The binder covered a mostly helical surface of a SigE family RNA polymerase sigma factor, where aromatic and aliphatic side chains lay among polar ones.

Target sequence: MARRDPVAFTEFVAARSGALHRTAYLILGDHAMAQDLVQEALTKTYVAWPRLREVANAEAYTRRVIATTAISWARRRSWHERPTEEIPERQVPTESDAVATRSWLWQELQRLPARQRAAVVLRYYDDLTEAQTAAAMGCAVGTVKSQVSTGLKRLREQLGDDVDLFSPAATVPNDSNSNDKVVSR

Starting minibinder, 94 residues: MDPEPIFEQVEKALKEIIEEAKKEGDEQLIKDMEEGQKEIKEIRELYRKEGFSEEFKKRLNEYYSIMSQFLHTGSGLIWALVVNLSVLRKEANQ

Here is the predicted structure of the unmutated complex.
């Protein structure tokens, strides 16, 4: 009897890979590293598939692997690269549009400590609850609350209190695969 | 350790990718994926003849590397294809 279900797994990957890659990219800031991480996490999910029992558990497991590994990789890169010297000098975009605002927000996200960045990404880009975010990060809910609060405070200090950090661009629809998940409240 | 269901998923994904590429008129992708179909069928036949031989592993690794270059397209079907290949590679190296 087969312990794995390649059909259900393949459907899961086809449906979720884009969102998982975006999550990894937002935390790591590097497309190639994010691609490698997502491939590894999904391969682990295949191996664990019989023990996960349900597709919802598989998604939670995969997000946990991605979040914890991305945080670890981001901290190691920060240690070796000294990010304040390699992050571009802050500049306010002179052309205020949705693309320029998202680039500036993305840059400020990359300046957050890795755990704060992961908590903000999971809560507001992936729309996970605080409990789901805690499960993905392997920490207590109170830790998620403090990481998000501190992270958002830092973003507002750089971007302004009146900037809607998670509002969609009103005039630029995104395709469904790469950046169509809009933070909604 | 039966890899045949994994081969089935890879070949199915390739067929679906080609069908989508035809709808979009992406002639280069059609050509690339049709070549991918020929290659995976040869690799599958090699498995049936030799199992997880060293030649099988070498060809699978090369194929995996080539197909991974298409992940930048953002296609969920290509992701599913590449992840199934990654699983097959781990099975071959156990």
């Amino acid at each position: 009897m087969a312990r794995r279900d390649p059909v259900a797994f393949t459907e899961f990957v086809a449906a979720r890979s884009g969102a998982l890659h975006r999550t990894a990219y937002l935390i790591l800031g590097d497309h190639a590293m994010a691609q490698d991480l997502v491939q590894e996490a999904l391969t682990k999910t295949y191996v664990a598939w019989p023990r996960l029992r349900e597709v919802a558990n598989a998604e939670a497991y995969t997000r946990r692997v991605i979040a914890t590994t991305a945080i670890s990789w981001a901290r190691r890169r920060s240690w070796h690269e000294r990010p304040t010297e390699e992050i571009p000098e802050r500049q306010v975009p002179t052309e205020s549009d949705a693309v320029a605002t998202r680039s500036w927000l993305w840059q400020e996200l990359q300046r957050l400590p890795a755990r704060q960045r992961a908590a903000v990404v999971l809560r507001y880009y992936d729309d996970l609850t605080e409990a789901q975010t805690a499960a993905a990060m392997g920490c207590a809910v109170g830790t998620v609350k403090s990481q998000v609060s501190t992270g958002l405070k830092r973003l507002r200090e750089q971007l302004g209190d009146d900037v809607d950090l998670f509002s969609p661009a009103a005039t630029v629809p995104n395709d469904s695969n790469s950046n169509d998940k809009v933070v909604s409240r | 350790m039966d890899p045949e269901p994994i081969f089935e998923q890879v070949e199915k994904a390739l067929k679906e990718i080609i069908e989508e590429a035809k709808k979009e008129g992406d002639e280069q992708l059609i050509k690339d994926m049709e070549e991918g179909q020929k290659e995976i069928k040869e690799i599958r036949e090699l498995y049936r003849k030799e199992g997880f031989s060293e030649e099988f592993k070498k060809r699978l690794n090369e194929y995996y590397s080539i197909m991974s270059q298409f992940l930048h397209t953002g296609s969920g079907l290509i992701w599913a294809l590449v992840v199934n290949l990654s699983v097959l590679r781990k099975e071959a190296n156990q």

The covered surface ran from target Arg4 to His21 and from Gln35 to Val47. Binder helix 4 made most of the contacts, assisted by helices 1 and 3. Each trial made one replacement in the incumbent, the best design so far, and was judged against it. All structures and binding effects described here were inferred by computation, not observed in experiments.

## Trial 1: Val87 to Ile

Binder Val87, on helix 4, rested against target Thr43 and Tyr46. Replacement with Ile was predicted to stabilize the complex and was carried forward. Ile87 kept Tyr46 and exchanged Thr43 for Phe9, its extra carbon probably improving the fit against the aromatic rings.

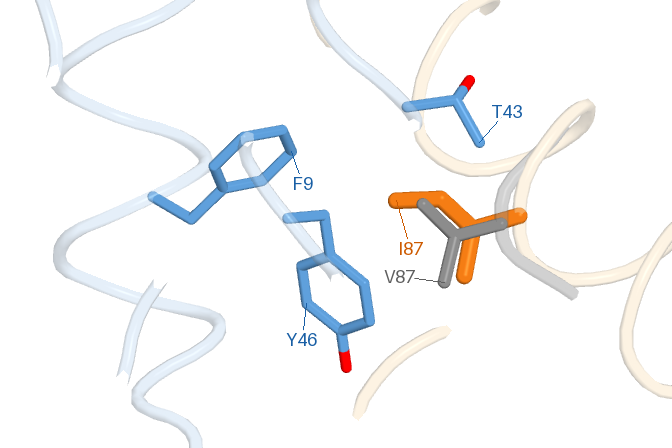
Val87 (gray) to Ile (orange), with target Phe9, Thr43 and Tyr46 (blue). In every panel, a dashed line is a polar contact in that particular model; the text counts only contacts that most of the models share.

## Trial 2: Ala80 to Val

In the starting design, Ala80 of binder helix 4 lay against target Val13 and Ala14. With Val there, the modelled interface deteriorated sharply. No reliable binding arrangement emerged, suggesting too little room for a branched side chain.

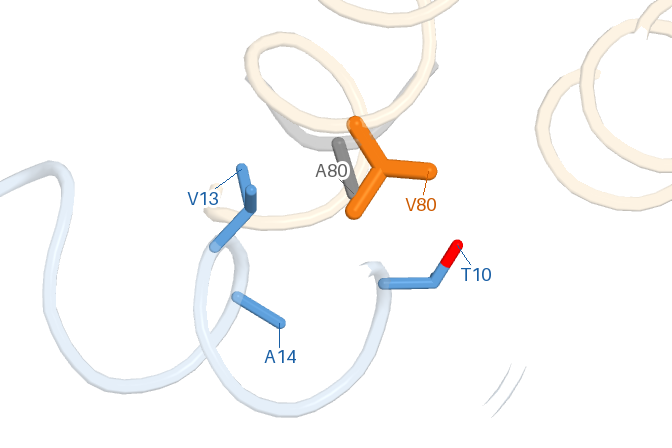
Ala80 to Val, with target Thr10, Val13 and Ala14.

## Trial 3: Lys90 to Tyr

Binder Lys90, late in helix 4, leaned on target Thr43. Tyr was predicted to boost binding and joined the incumbent. It met target Val47, a nonpolar partner likely to suit a ring better than a charged chain. Binder Ala80 meanwhile eased away from target Val13 and Ala14.

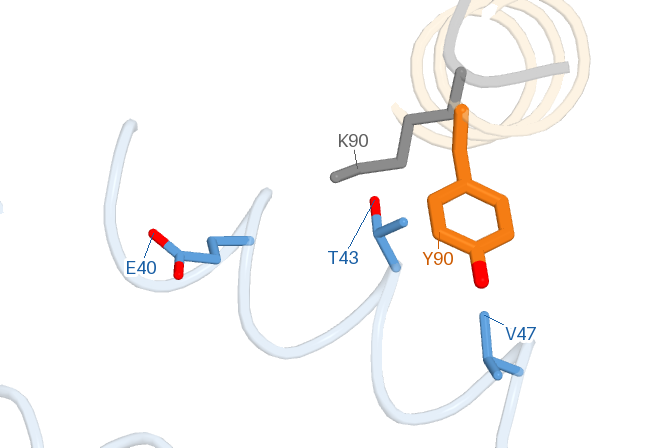
Lys90 to Tyr, with target Glu40, Thr43 and Val47.

## Trial 4: Val83 to Phe

Val83 of binder helix 4 nestled among target Phe9, Val13 and Leu42. The Phe variant was expected to be a much weaker binder. It could not be placed with confidence, probably because the ring was too bulky for this hydrophobic patch.

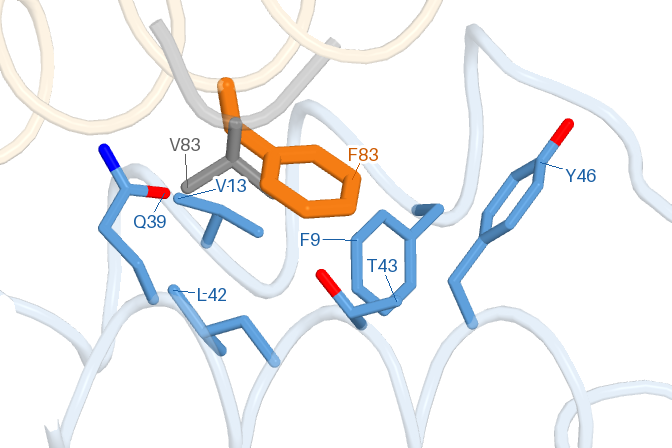
Val83 to Phe, with target residues including Phe9, Val13 and Leu42.

## Trial 5: Asn84 to Glu

Binder Asn84, on helix 4, formed a hydrogen bond with target Thr10. Glu was predicted to destabilize the complex severely, and the bound arrangement became uncertain. Being longer, charged and unable to donate a hydrogen bond, Glu may have been a poor substitute for the amide.

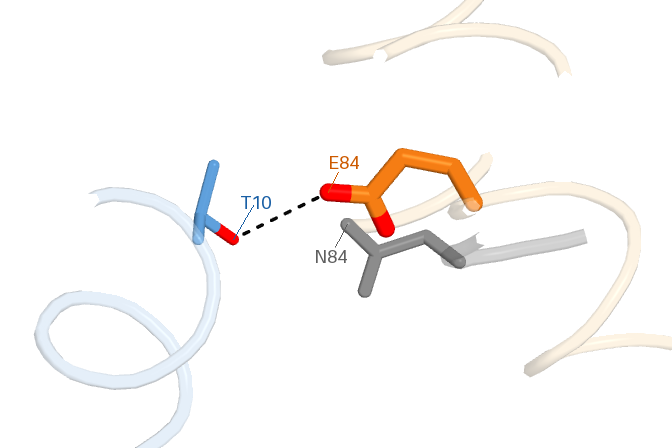
Asn84 to Glu, with target Thr10.

## Trial 6: Gln9 to Ser

From helix 1, binder Gln9 touched target Pro6, Val7 and Thr10, hydrogen bonding to the last. Ser was predicted to diminish binding greatly. Apparently too short, it only grazed those residues and lost the bond, although binder Ala80 regained contact with target Val13.

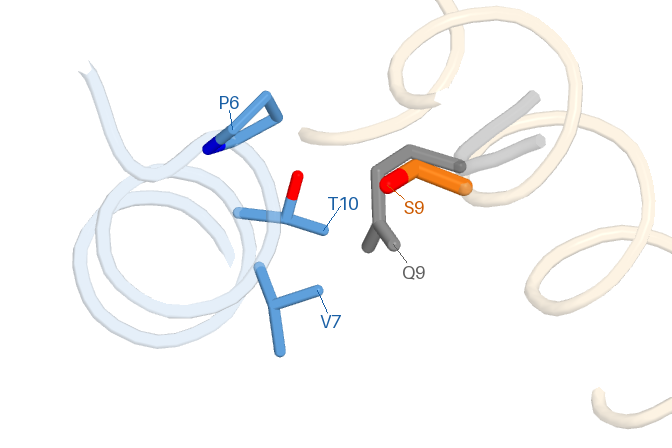
Gln9 to Ser, with target Pro6, Val7 and Thr10.

## Trial 7: Leu71 to Thr

Leu71 of binder helix 3 sat against target Gln35. The modelled interface deteriorated badly with Thr, and no dependable pose remained. The shorter, more polar residue may have lost that packing or unsettled its own helix.

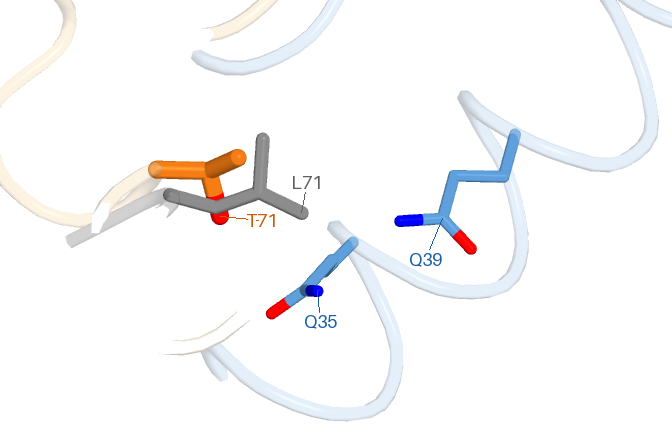
Leu71 to Thr, with target Gln35 and Gln39.

## Trial 8: Ala80 to Thr

In the incumbent, Ala80 only brushed target Thr10, Val13 and Ala14. Thr was predicted to destabilize the complex greatly. Its own contacts stayed faint, while binder Gln9 lost its packing against target Pro6. As with Val, added bulk may have disturbed how the helices sat together.

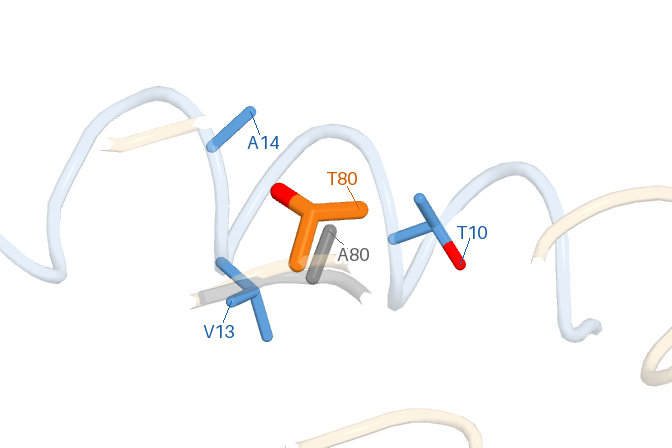
Ala80 to Thr, with target Thr10, Val13 and Ala14.

## Trial 9: Val83 to Tyr

Binder Val83 occupied the patch formed by target Phe9, Val13 and Leu42. The Tyr variant was expected to be a weaker binder. It adopted a different pose, with Tyr83 against target Ser17, His21, Gln35, Val38 and Leu42. The ring probably did not fit the original site, and a hydrogen bond to His21 may explain why Tyr cost less than Phe.

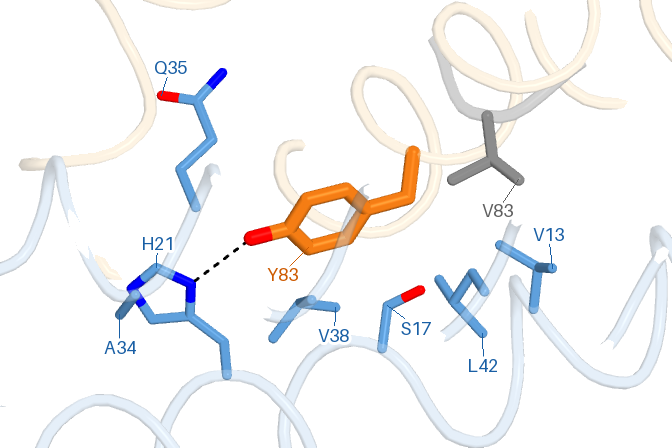
Val83 to Tyr, with target residues including Ser17, His21, Val38 and Leu42.

## Trial 10: Ala80 to Met

Flexible Met replaced binder Ala80, which skimmed target Thr10, Val13 and Ala14. This was predicted to diminish binding steeply, and the binder found no convincing placement. Since Met is unbranched, size seemed to be the problem it shared with Val and Thr.

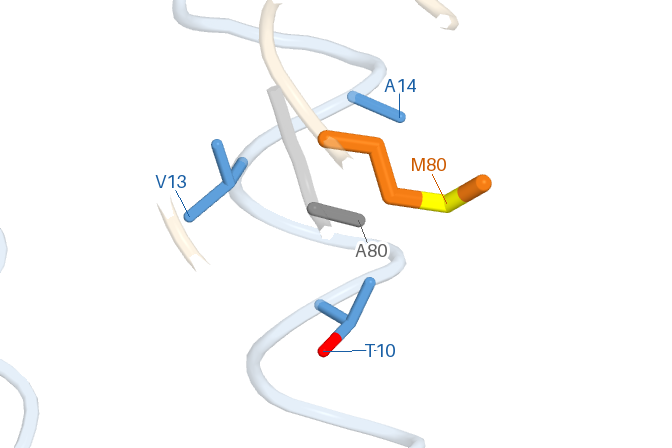
Ala80 to Met, with target Thr10, Val13 and Ala14.

## Trial 11: Ile87 to Ser

Binder Ile87 lay against target Phe9 and Tyr46. With Ser, the modelled interface deteriorated greatly. Ser87 kept only Tyr46, with which binder Glu91 gained packing and a hydrogen bond. These gains apparently could not offset the lost hydrophobic surface.

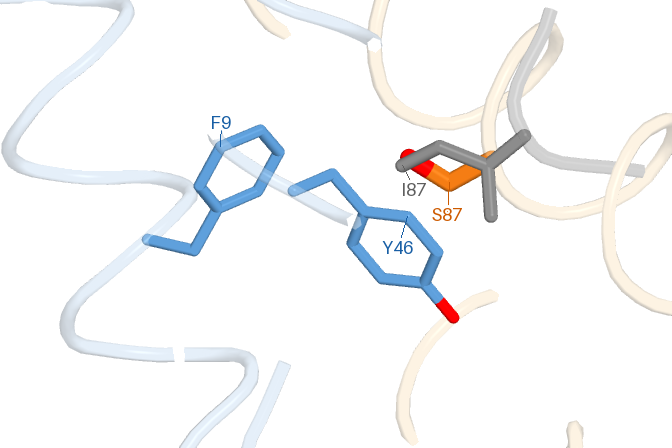
Ile87 to Ser, with target Phe9 and Tyr46.

## Trial 12: Arg44 to Tyr

Arg44 of binder helix 2 had no lasting contact with the target. Tyr was predicted to leave binding essentially unchanged, so the incumbent stayed. Binder Met1 reached target Arg4, but Tyr44 also remained outside the interface, which likely explained the indifference.

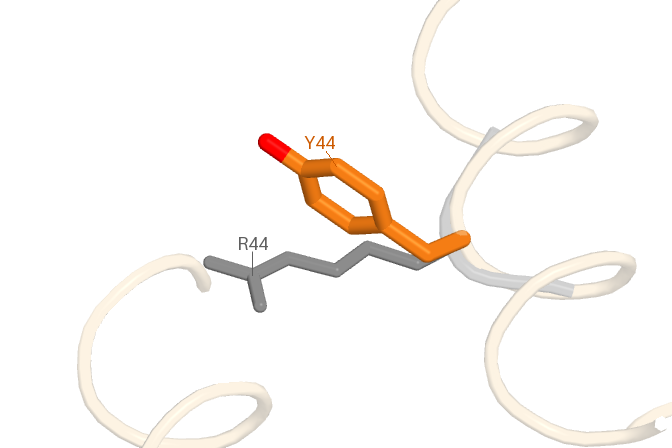
Arg44 to Tyr, with the old binder laid onto the new pose and no target residue near enough to draw.

## Trial 13: Pro5 to Glu

Binder Pro5, early in helix 1, made glancing contact with target Pro6. Glu was predicted to destabilize the complex. Yet Glu5 settled against Pro6 and binder Met1 against target Tyr46, so the contacts did not explain the result.

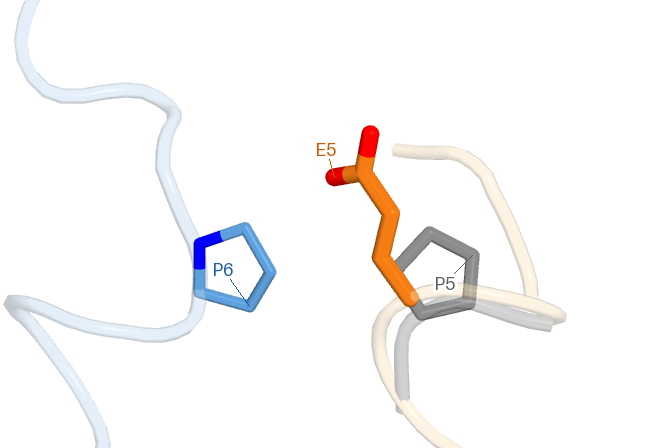
Pro5 to Glu, with target Pro6.

## Trial 14: Trp79 to Tyr

Trp79 of binder helix 4 spanned target Ser17, His21, Gln35, Val38 and Gln39. Tyr was predicted to diminish binding. It retained Ser17, Gln35 and Val38 and hydrogen bonded to His21, but lost Gln39. The smaller ring probably covered the site less fully, despite new contacts from binder Ile6, Val83 and Ser86.

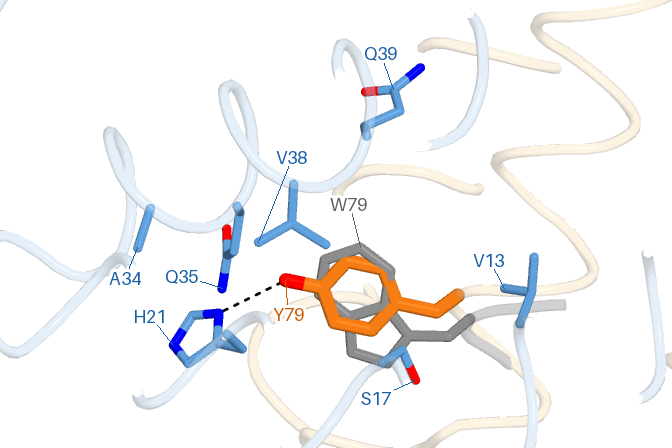
Trp79 to Tyr, with target residues including Ser17, His21, Gln35, Val38 and Gln39.

## Trial 15: Gly76 to Met

Binder Gly76, on helix 4, lightly touched target Ala14 and Ser17. The Met variant was expected to be a far weaker binder. No trustworthy pose resulted, perhaps because the long side chain held the helices apart.

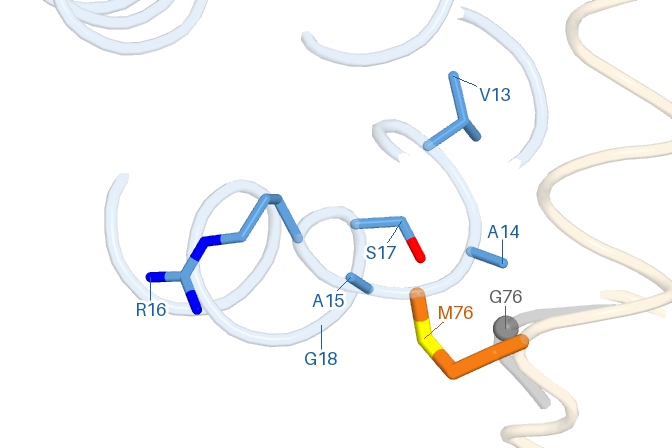
Gly76 to Met, laid onto the earlier design's pose, with target Val13 through Gly18.

## Trial 16: Ser86 to Leu

Ser86 of binder helix 4 sat just within reach of target Gln39 and Thr43. Leu was predicted to destabilize the complex severely. It packed against Gln39, but binder Gln9 lost its hydrogen bond to target Thr10. Nonpolar bulk at this polar spot may have shifted the binder.

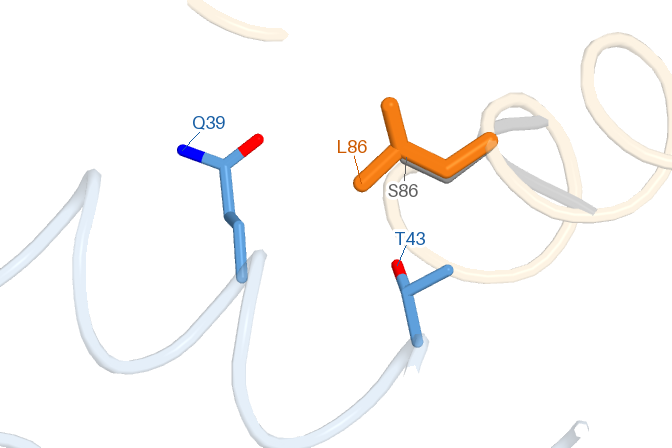
Ser86 to Leu, with target Gln39 and Thr43 and the old binder laid onto the new pose.

## Trial 17: Gly76 to Thr

Thr replaced binder Gly76, which grazed target Ala14 and Ser17. The modelled interface deteriorated sharply, leaving the binder's placement unresolved. Together with Met, this suggested a lack of space for polar and nonpolar side chains alike.

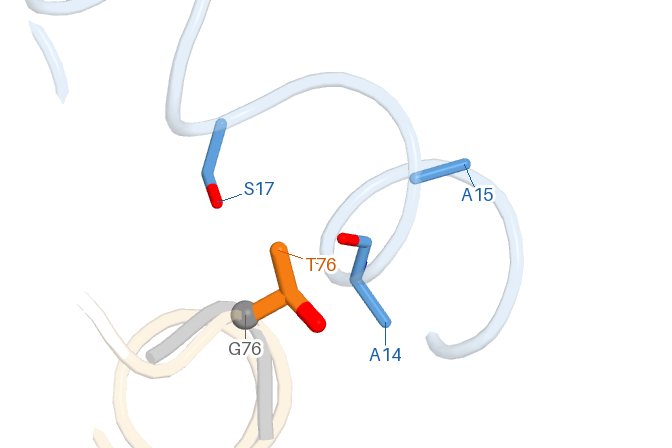
Gly76 to Thr, laid onto the earlier design's pose, with target Ala14, Ala15 and Ser17.

## Trial 18: Tyr64 to His

Binder Tyr64, on helix 3, hydrogen bonded to target Gln39. His was predicted to boost binding greatly and entered the incumbent. His64 kept the bond, while binder Trp79 lost its contact with Gln39. The smaller ring may have allowed better bonding geometry, though the contacts alone did not account for so large a gain.

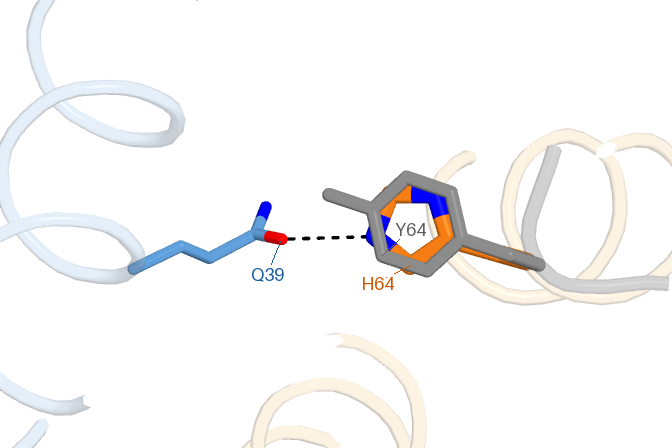
Tyr64 to His, with target Gln39.

## The resulting design

The best design combined Val87 to Ile, Lys90 to Tyr and Tyr64 to His, and was expected to be a much stronger binder than the start, with a confidently modelled interface.

Final sequence: MDPEPIFEQVEKALKEIIEEAKKEGDEQLIKDMEEGQKEIKEIRELYRKEGFSEEFKKRLNEYHSIMSQFLHTGSGLIWALVVNLSILRYEANQ

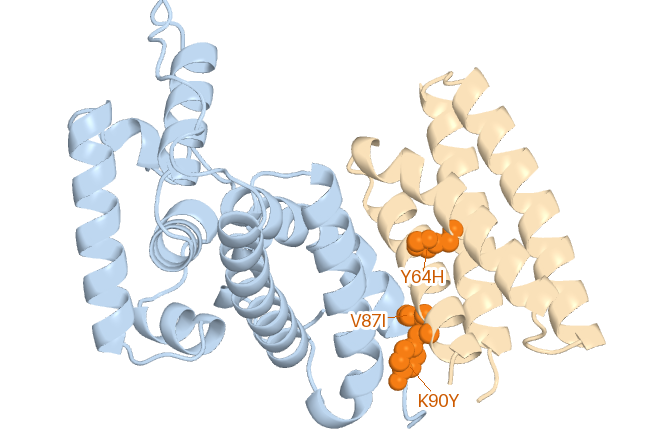
The final complex, with the target pale blue, the binder pale orange and side chains that differ from the start as orange spheres.

## What the predictions favored

Along binder helix 4, the predictions favored hydrophobic side chains sized to their sites: broad Trp79 over target Ser17, His21, Gln35 and Val38; compact Val83 against Phe9, Val13 and Leu42; Ile87 against Phe9 and Tyr46; and aromatic Tyr90 over Thr43 and Val47.

Around this core, they favored polar groups of suitable reach. Binder Gln9 and Asn84 hydrogen bonded to target Thr10, and binder His64 and Ser86 to target Gln39. Binder Leu71 covered target Gln35, while binder Glu91, which was never varied, formed a salt bridge with target Arg4.

The predictions argued against enlarging binder Gly76 or Ala80, putting a ring at position 83, Leu at 86 or Glu at 5 or 84, and shrinking the side chains at 9, 71, 79 or 87. Small residues with faint contacts appeared to mark places where the helices needed to approach closely, and were best left small.